The target is a bacterial small CPxCG-related zinc finger protein.

Target sequence: MNRIDRAFDTRPDLEREWLQDNTWCDACGEADLGMTSPYEYEQDGRIYVEGQCRRCGRQVRSEVKVENAG

Starting nanobody, numbered sequentially along its chain: QVQLQESGGGLVQAGGSLRLSCAASGRPISEMTMGWFRQAPGKEREFVATVNPLTGLAVYADFVKGRFTLSRDNAKNMVYLQMNSLKPEDTAVYYCGAKPQRRGPGGPRPPWYWGQGTQVTVSS

This is the structural model for those sequences.
Amino acid sequence: MNRIDRAFDTRPDLEREWLQDNTWCDACGEADLGMTSPYEYEQDGRIYVEGQCRRCGRQVRSEVKVENAG
Amino acid sequence: QVQLQESGGGLVQAGGSLRLSCAASGRPISEMTMGWFRQAPGKEREFVATVNPLTGLAVYADFVKGRFTLSRDNAKNMVYLQMNSLKPEDTAVYYCGAKPQRRGPGGPRPPWYWGQGTQVTVSS
């Protein structure tokens, strides 16, 4: 399926900051190294935020979902 | 200051489901990033899912592919991981984790508090 761009910059500040800080880098094997150049998109009905690991520059990606409404 | 106790692990056939629970004490889960990590034999601990305590926004590792769902019960100070469509690759010790919110941009990374873990074994 093709990617559908989403406007990461329209998210509230707390969400943007948290998403950029709360990352997992497979290459470094470490949580919370953070990402640069966040890019948000939808693919296969799922929303992703991806960027580059702040330590190693490798791609990091998180699937983003709102916890149960309520 | 934070104590975490996982439960709900066990042996399950591939394709099956398990629900993990994490009981937190010492601090409300509404004040911390809560999450699940896992560690397979011979591998490093890896991220599974975390949730923003204020907004409820959750993030999941790529390998989850919609199969796992993190949820919370703030009143009971409990965090859950519903795991569906389990694969043998999901075999690991699963850890509940908690960390305080970072104080401002550029502040030091707060430490994670960990539970003792619960074993999940998925047989083919």

All structures and binding effects here are computed rather than measured, so they could be mistaken.

With G56L/L57G in place, the binder is predicted to fall far short of the starting design, our current lead. Both positions lie in CDR2. In the lead, Gly56 makes a backbone hydrogen bond with target Glu67, and Leu57 rests against target Glu15, Leu19 and Val64. The mutant has no reliable modelled pose, but glycine cannot replace that hydrophobic side chain, so its removal is a plausible cost.

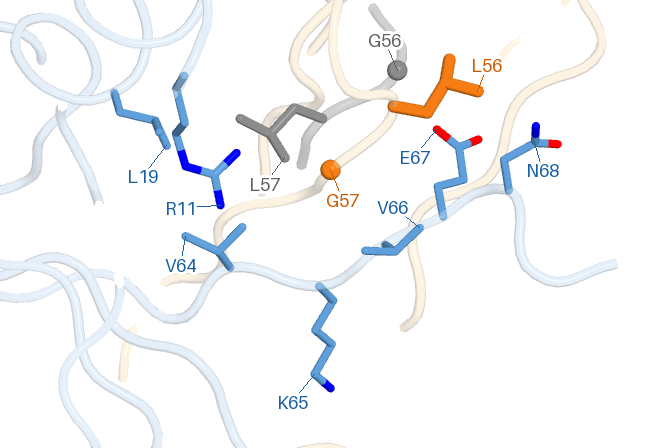
G56L/L57G near target Leu19, Val64 and Glu67, with old side chains gray, new ones orange and target residues blue. In every panel, a dashed line is a polar contact in that particular model; the text goes by what most predictions agree on, which may be fewer bonds.

In the V59N/R109S mutant, predicted recognition of the target is poorer than in the current lead. Asn59 in CDR2 keeps valine's contacts with target Trp18 and Ser62 and adds a hydrogen bond to the backbone of Asn22. In CDR3, Ser109 loses arginine's salt bridge to target Glu30 and its contacts with Ala31 and Asp32. Either that loss or a polar group beside Trp18 could be responsible.

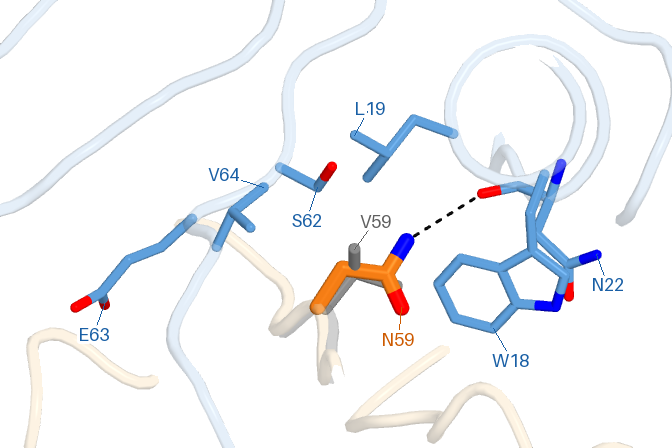
V59N beside target Trp18, Asn22 and Ser62.

If A58W/V59E is made, binding is likely to be far poorer. The binder's Ala58 pairs its backbone with target Lys65, and Val59 lies against target Trp18. No trustworthy pose emerges for the mutant. We can only infer that tryptophan crowds the strand pairing, or that a charge suits the aromatic surface badly.

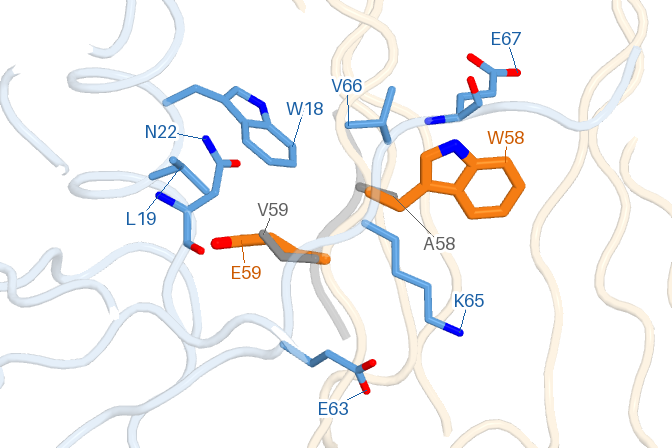
A58W/V59E near target Trp18, Lys65 and Glu67.

According to the prediction, A58V/Q101L makes the binder about as good at holding the target as the current lead. Val58 preserves the backbone bond to target Lys65 and adds contact with Glu67. In CDR3, residue 101 only grazes target Trp18, whether glutamine or leucine. An extra contact need not bring a gain.

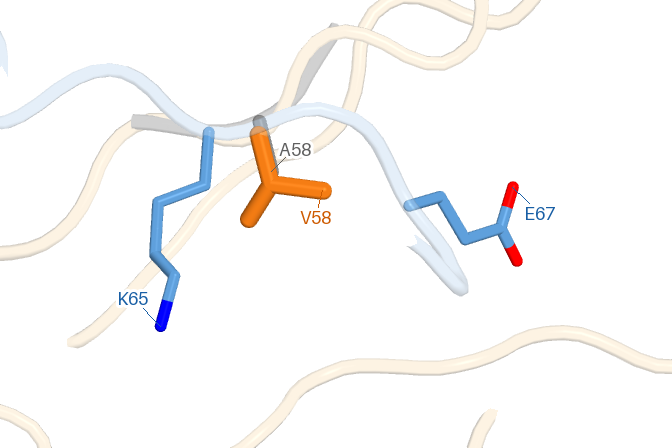
A58V beside target Lys65 and Glu67.

The T55H/L57K/K99Y mutant is expected to bind far less strongly than the current lead. It replaces Thr55, which touches target Glu15, and puts a charge at the hydrophobic position 57. It also removes Lys99 of CDR3, which hydrogen-bonds to target Asn22 and forms a salt bridge with Asp32. Without a dependable pose, these possible costs cannot be separated.

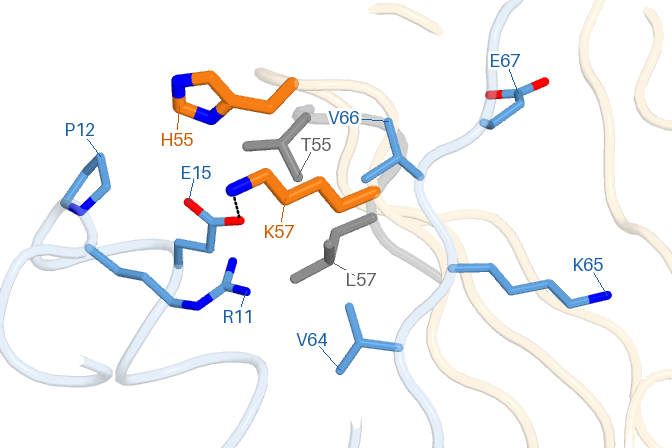
T55H/L57K near target Glu15 and Val64.

What N52S/G104S does to predicted binding is improve it greatly, and this mutant becomes the current lead. Ser52 in CDR2 touches target Trp18, as asparagine did, while CDR3 residue 104 has no stable target contact before or after. The contacts do not explain the gain. A smaller side chain might fit better against the indole ring, or replacing glycine might steady CDR3.

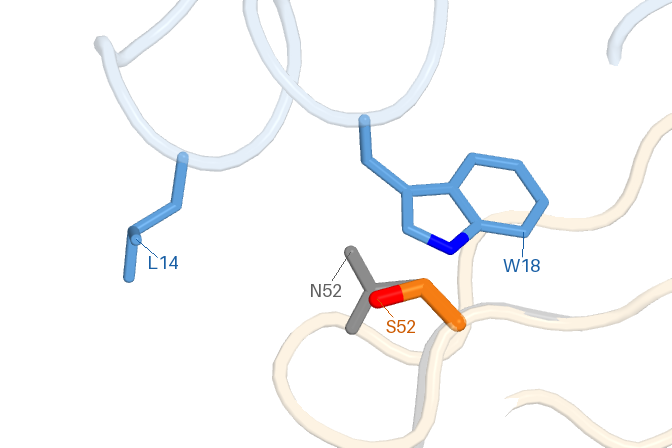
N52S beside target Leu14 and Trp18.

With A58V/Q101L added to this new lead, the binder is predicted to roughly match it. Val58 again reaches target Glu67, Leu101 makes no lasting contact, and framework Glu46 loses touch with target Trp24. The edits are not kept.

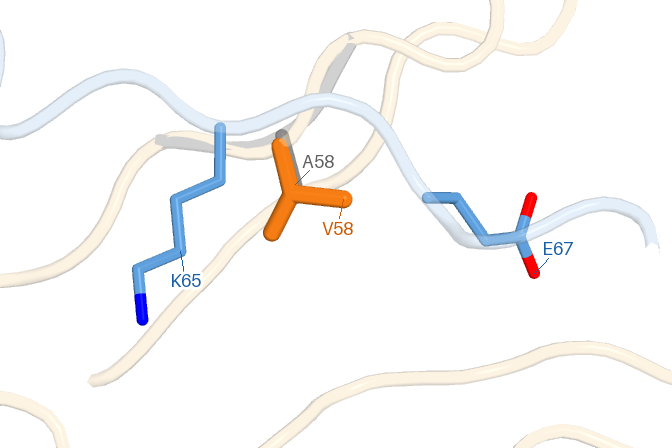
A58V with target Lys65 and Glu67.

In the P53F/L57Y mutant, computed recognition is far poorer than in the current lead. CDR2 residue 53 goes from brushing target Trp18 to contacting Glu67. Tyr57 hydrogen-bonds to target Arg11 and reaches Val66, but gives up leucine's contact with Leu19. The binder also loses contact between Thr50 and target Trp18, and a hydrogen bond between framework Arg72 and target Glu67. The two rings may shift the loop out of its snug fit.

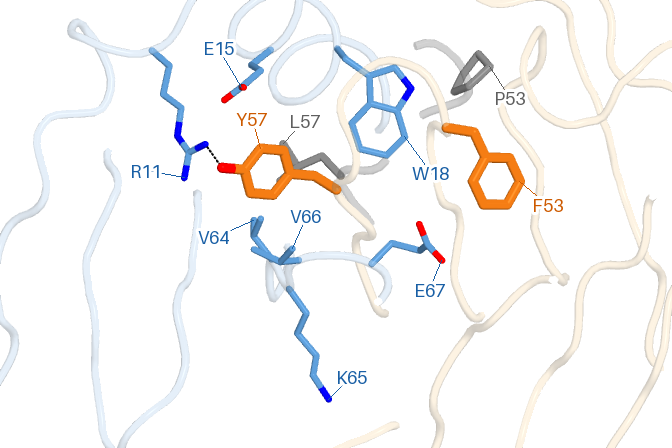
P53F/L57Y among target Arg11, Trp18, Val64 and Glu67.

If A58V/R103P is made, binding is likely to be comparable to that of the current lead. Val58 gains contact with target Glu67 while the binder's Val51 loses it, perhaps an even trade. CDR3 residue 103 has no persistent target contact as arginine or proline.

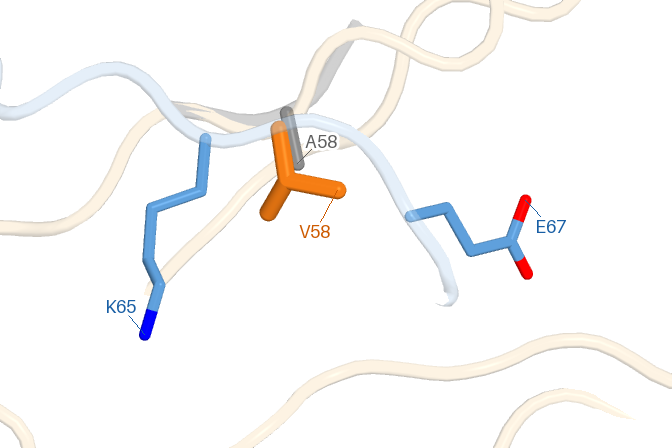
A58V next to target Lys65 and Glu67.

According to the prediction, G56M/V59D makes the binder much worse at holding the target. Met56 keeps the backbone bond to target Glu67, and Asp59 still touches target Trp18 and Ser62. The hydrogen bond to target Asn22 passes from the binder's Lys99 to Thr50. With so little change in contacts, a likely cost is stripping water from a carboxylate beside Trp18, though methionine may contribute.

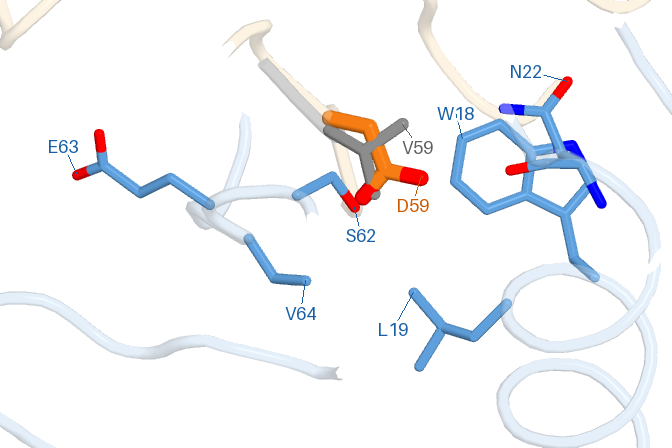
V59D beside target Trp18, Asn22 and Ser62.

For L57Y/A58Y/R109G, modelled binding is far weaker than for the current lead. Tyr57 adds hydrogen bonds to target Arg11 and Glu15, and Tyr58 lies against target Lys65 and Glu67. Gly109 gives up what is, in this lead, only a faint contact with target Asp32. Elsewhere, the binder's Phe37, Val51 and Lys65 lose contacts with target Trp24, Glu67 and Arg46, respectively. Bulky residues seem to gain locally at the expense of the wider interface.

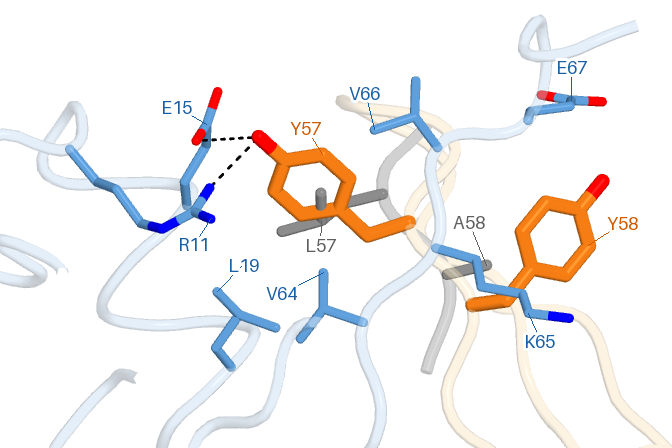
L57Y/A58Y near target Arg11, Glu15, Lys65 and Glu67.

What M32Y/Q101L/G107A does to predicted binding is improve it, so all three edits join the current lead. Position 32 is in CDR1 and the others are in CDR3. None holds a steady target contact before or after, so contacts offer no explanation. An effect on loop shape is possible.

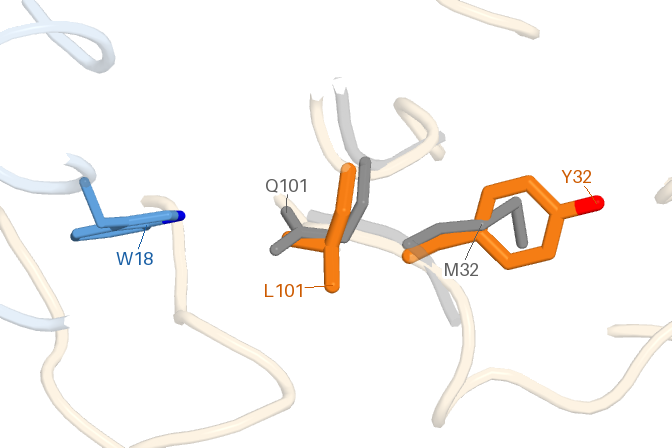
M32Y/Q101L, shown with target Trp18.

With T50V/G56D/A58P in place, the binder is predicted to perform far below the current lead. Val50 touches target Trp18 as threonine did, and Pro58 retains a backbone bond to target Lys65. Asp56, however, loses glycine's bond to target Glu67, and the binder's Val51, Thr55 and Arg72 each lose a contact too. Repulsion between the two acids, or proline's rigidity, could be disturbing CDR2.

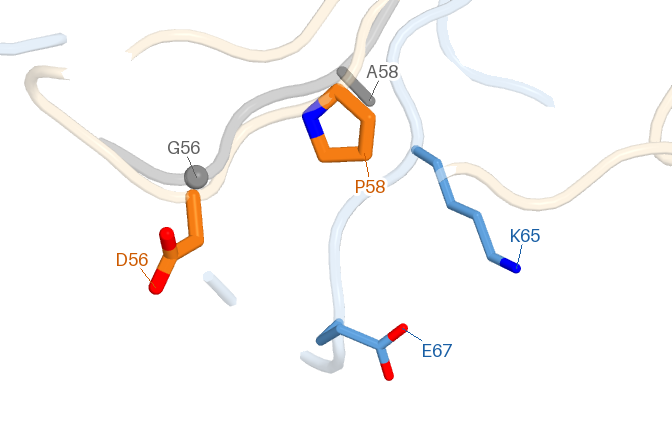
G56D/A58P beside target Lys65 and Glu67.

In the T33S/R109V mutant, predicted recognition is about equal to that of the current lead. Ser33 in CDR1 keeps the hydrogen bond to target Trp18, though not threonine's packing against it. Val109 still touches target Asp32 but loses the salt bridge to Glu30 and the hydrogen bond to Ala31. Those interactions appear dispensable, perhaps because arginine also sits near the like charge of target Arg55.

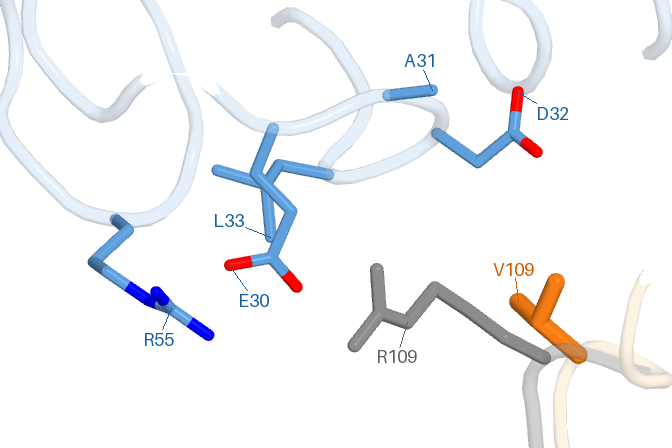
R109V near target Glu30, Ala31, Asp32 and Arg55.

If T50N/A58V is made, binding is likely to be better, and this mutant becomes the current lead. Asn50 in CDR2 keeps the contact with target Trp18, while Val58 keeps its bond to target Lys65 and adds contact with Glu67. Earlier mutants carrying A58V were neutral, which hints at Asn50 or the combination, but neither edit is tested alone.

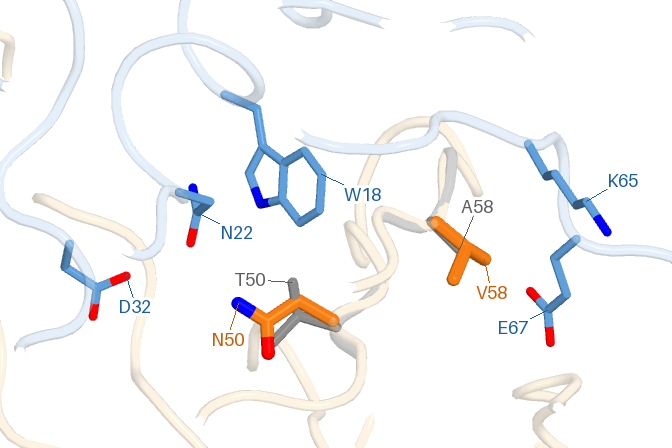
T50N/A58V with target Trp18, Asn22, Lys65 and Glu67.

According to the prediction, G56Y/R109K makes the binder essentially no better or worse at holding the target. Tyr56 preserves the backbone bond to target Glu67, so glycine is not indispensable here. Lys109 reproduces arginine's interactions with target Glu30, Ala31 and Asp32, and avoids its close approach to Arg55 without evident benefit.

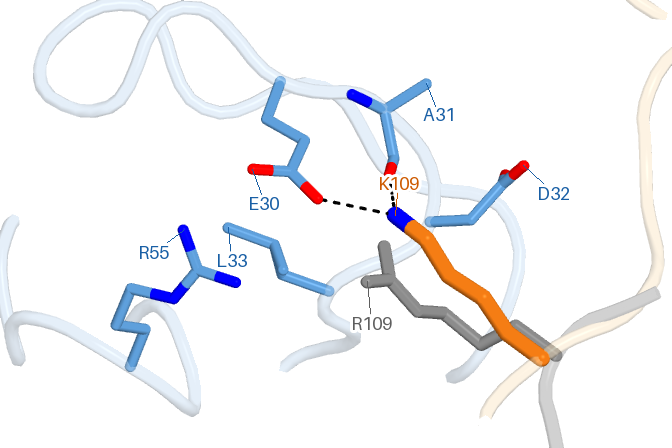
R109K near target Glu30, Ala31, Asp32 and Arg55.

The N50Y/T55I/L57D mutant is expected to bind far less strongly than the current lead. Tyr50 adds contact with target Asn22 and a hydrogen bond to Asp32, while Ile55 keeps target Glu15 but loses Leu14. Asp57 forms a salt bridge with target Arg11, yet leaves Leu19 and brings a negative charge close to Glu15. Repulsion and lost hydrophobic contact plausibly outweigh the new bonds.

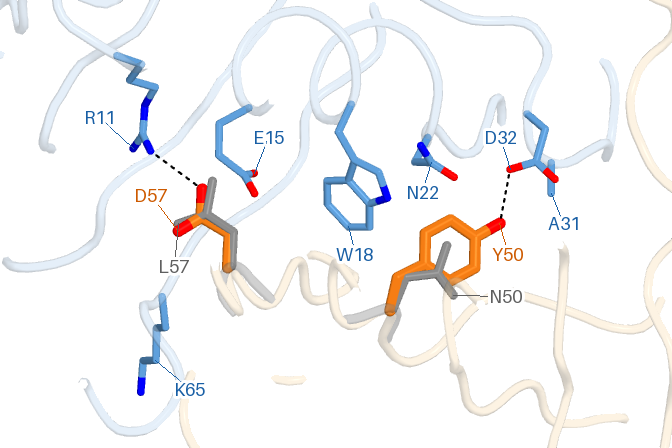
N50Y/L57D among target Arg11, Glu15, Trp18 and Asp32.

The best design overall carries M32Y/T50N/N52S/A58V/Q101L/G104S/G107A. It is predicted to bind far better than the starting nanobody, with a confidently modelled interface.

Final sequence: QVQLQESGGGLVQAGGSLRLSCAASGRPISEYTMGWFRQAPGKEREFVANVSPLTGLVVYADFVKGRFTLSRDNAKNMVYLQMNSLKPEDTAVYYCGAKPLRRSPGAPRPPWYWGQGTQVTVSS

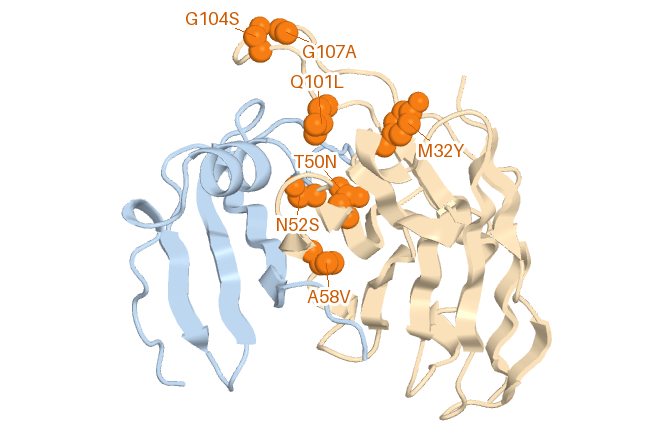
The final complex, with the target pale blue, the binder pale orange and the side chains that differ from the start as orange spheres.

The predictions favor a binder that surrounds target Trp18 with modest, uncharged side chains, here Thr33, Asn50, Ser52 and Val59. They also favor intact backbone bonds from binder positions 56, 58 and 60 to target Glu67, Lys65 and Glu63, with alanine or valine at 58. Leucine is the preferred residue at 57, against target Glu15 and Leu19. Every mutant replacing Leu57 or Val59 fares worse, although each carries other edits too.

Around this core, the best model retains framework Phe37 and Phe47 against target Trp24. It also keeps salt bridges from binder Asp62, Arg72, Lys99 and Arg102 to target Arg61, Glu67, Asp32 and Asp21, respectively, though their individual worth is untested. Position 109 is more forgiving, accepting lysine or valine, and loop residues without direct contacts are worth varying. The predictions argue against acids at 56, 57 or 59, large rings at 57 or 58, and new hydrogen bonds gained at the expense of the existing fit.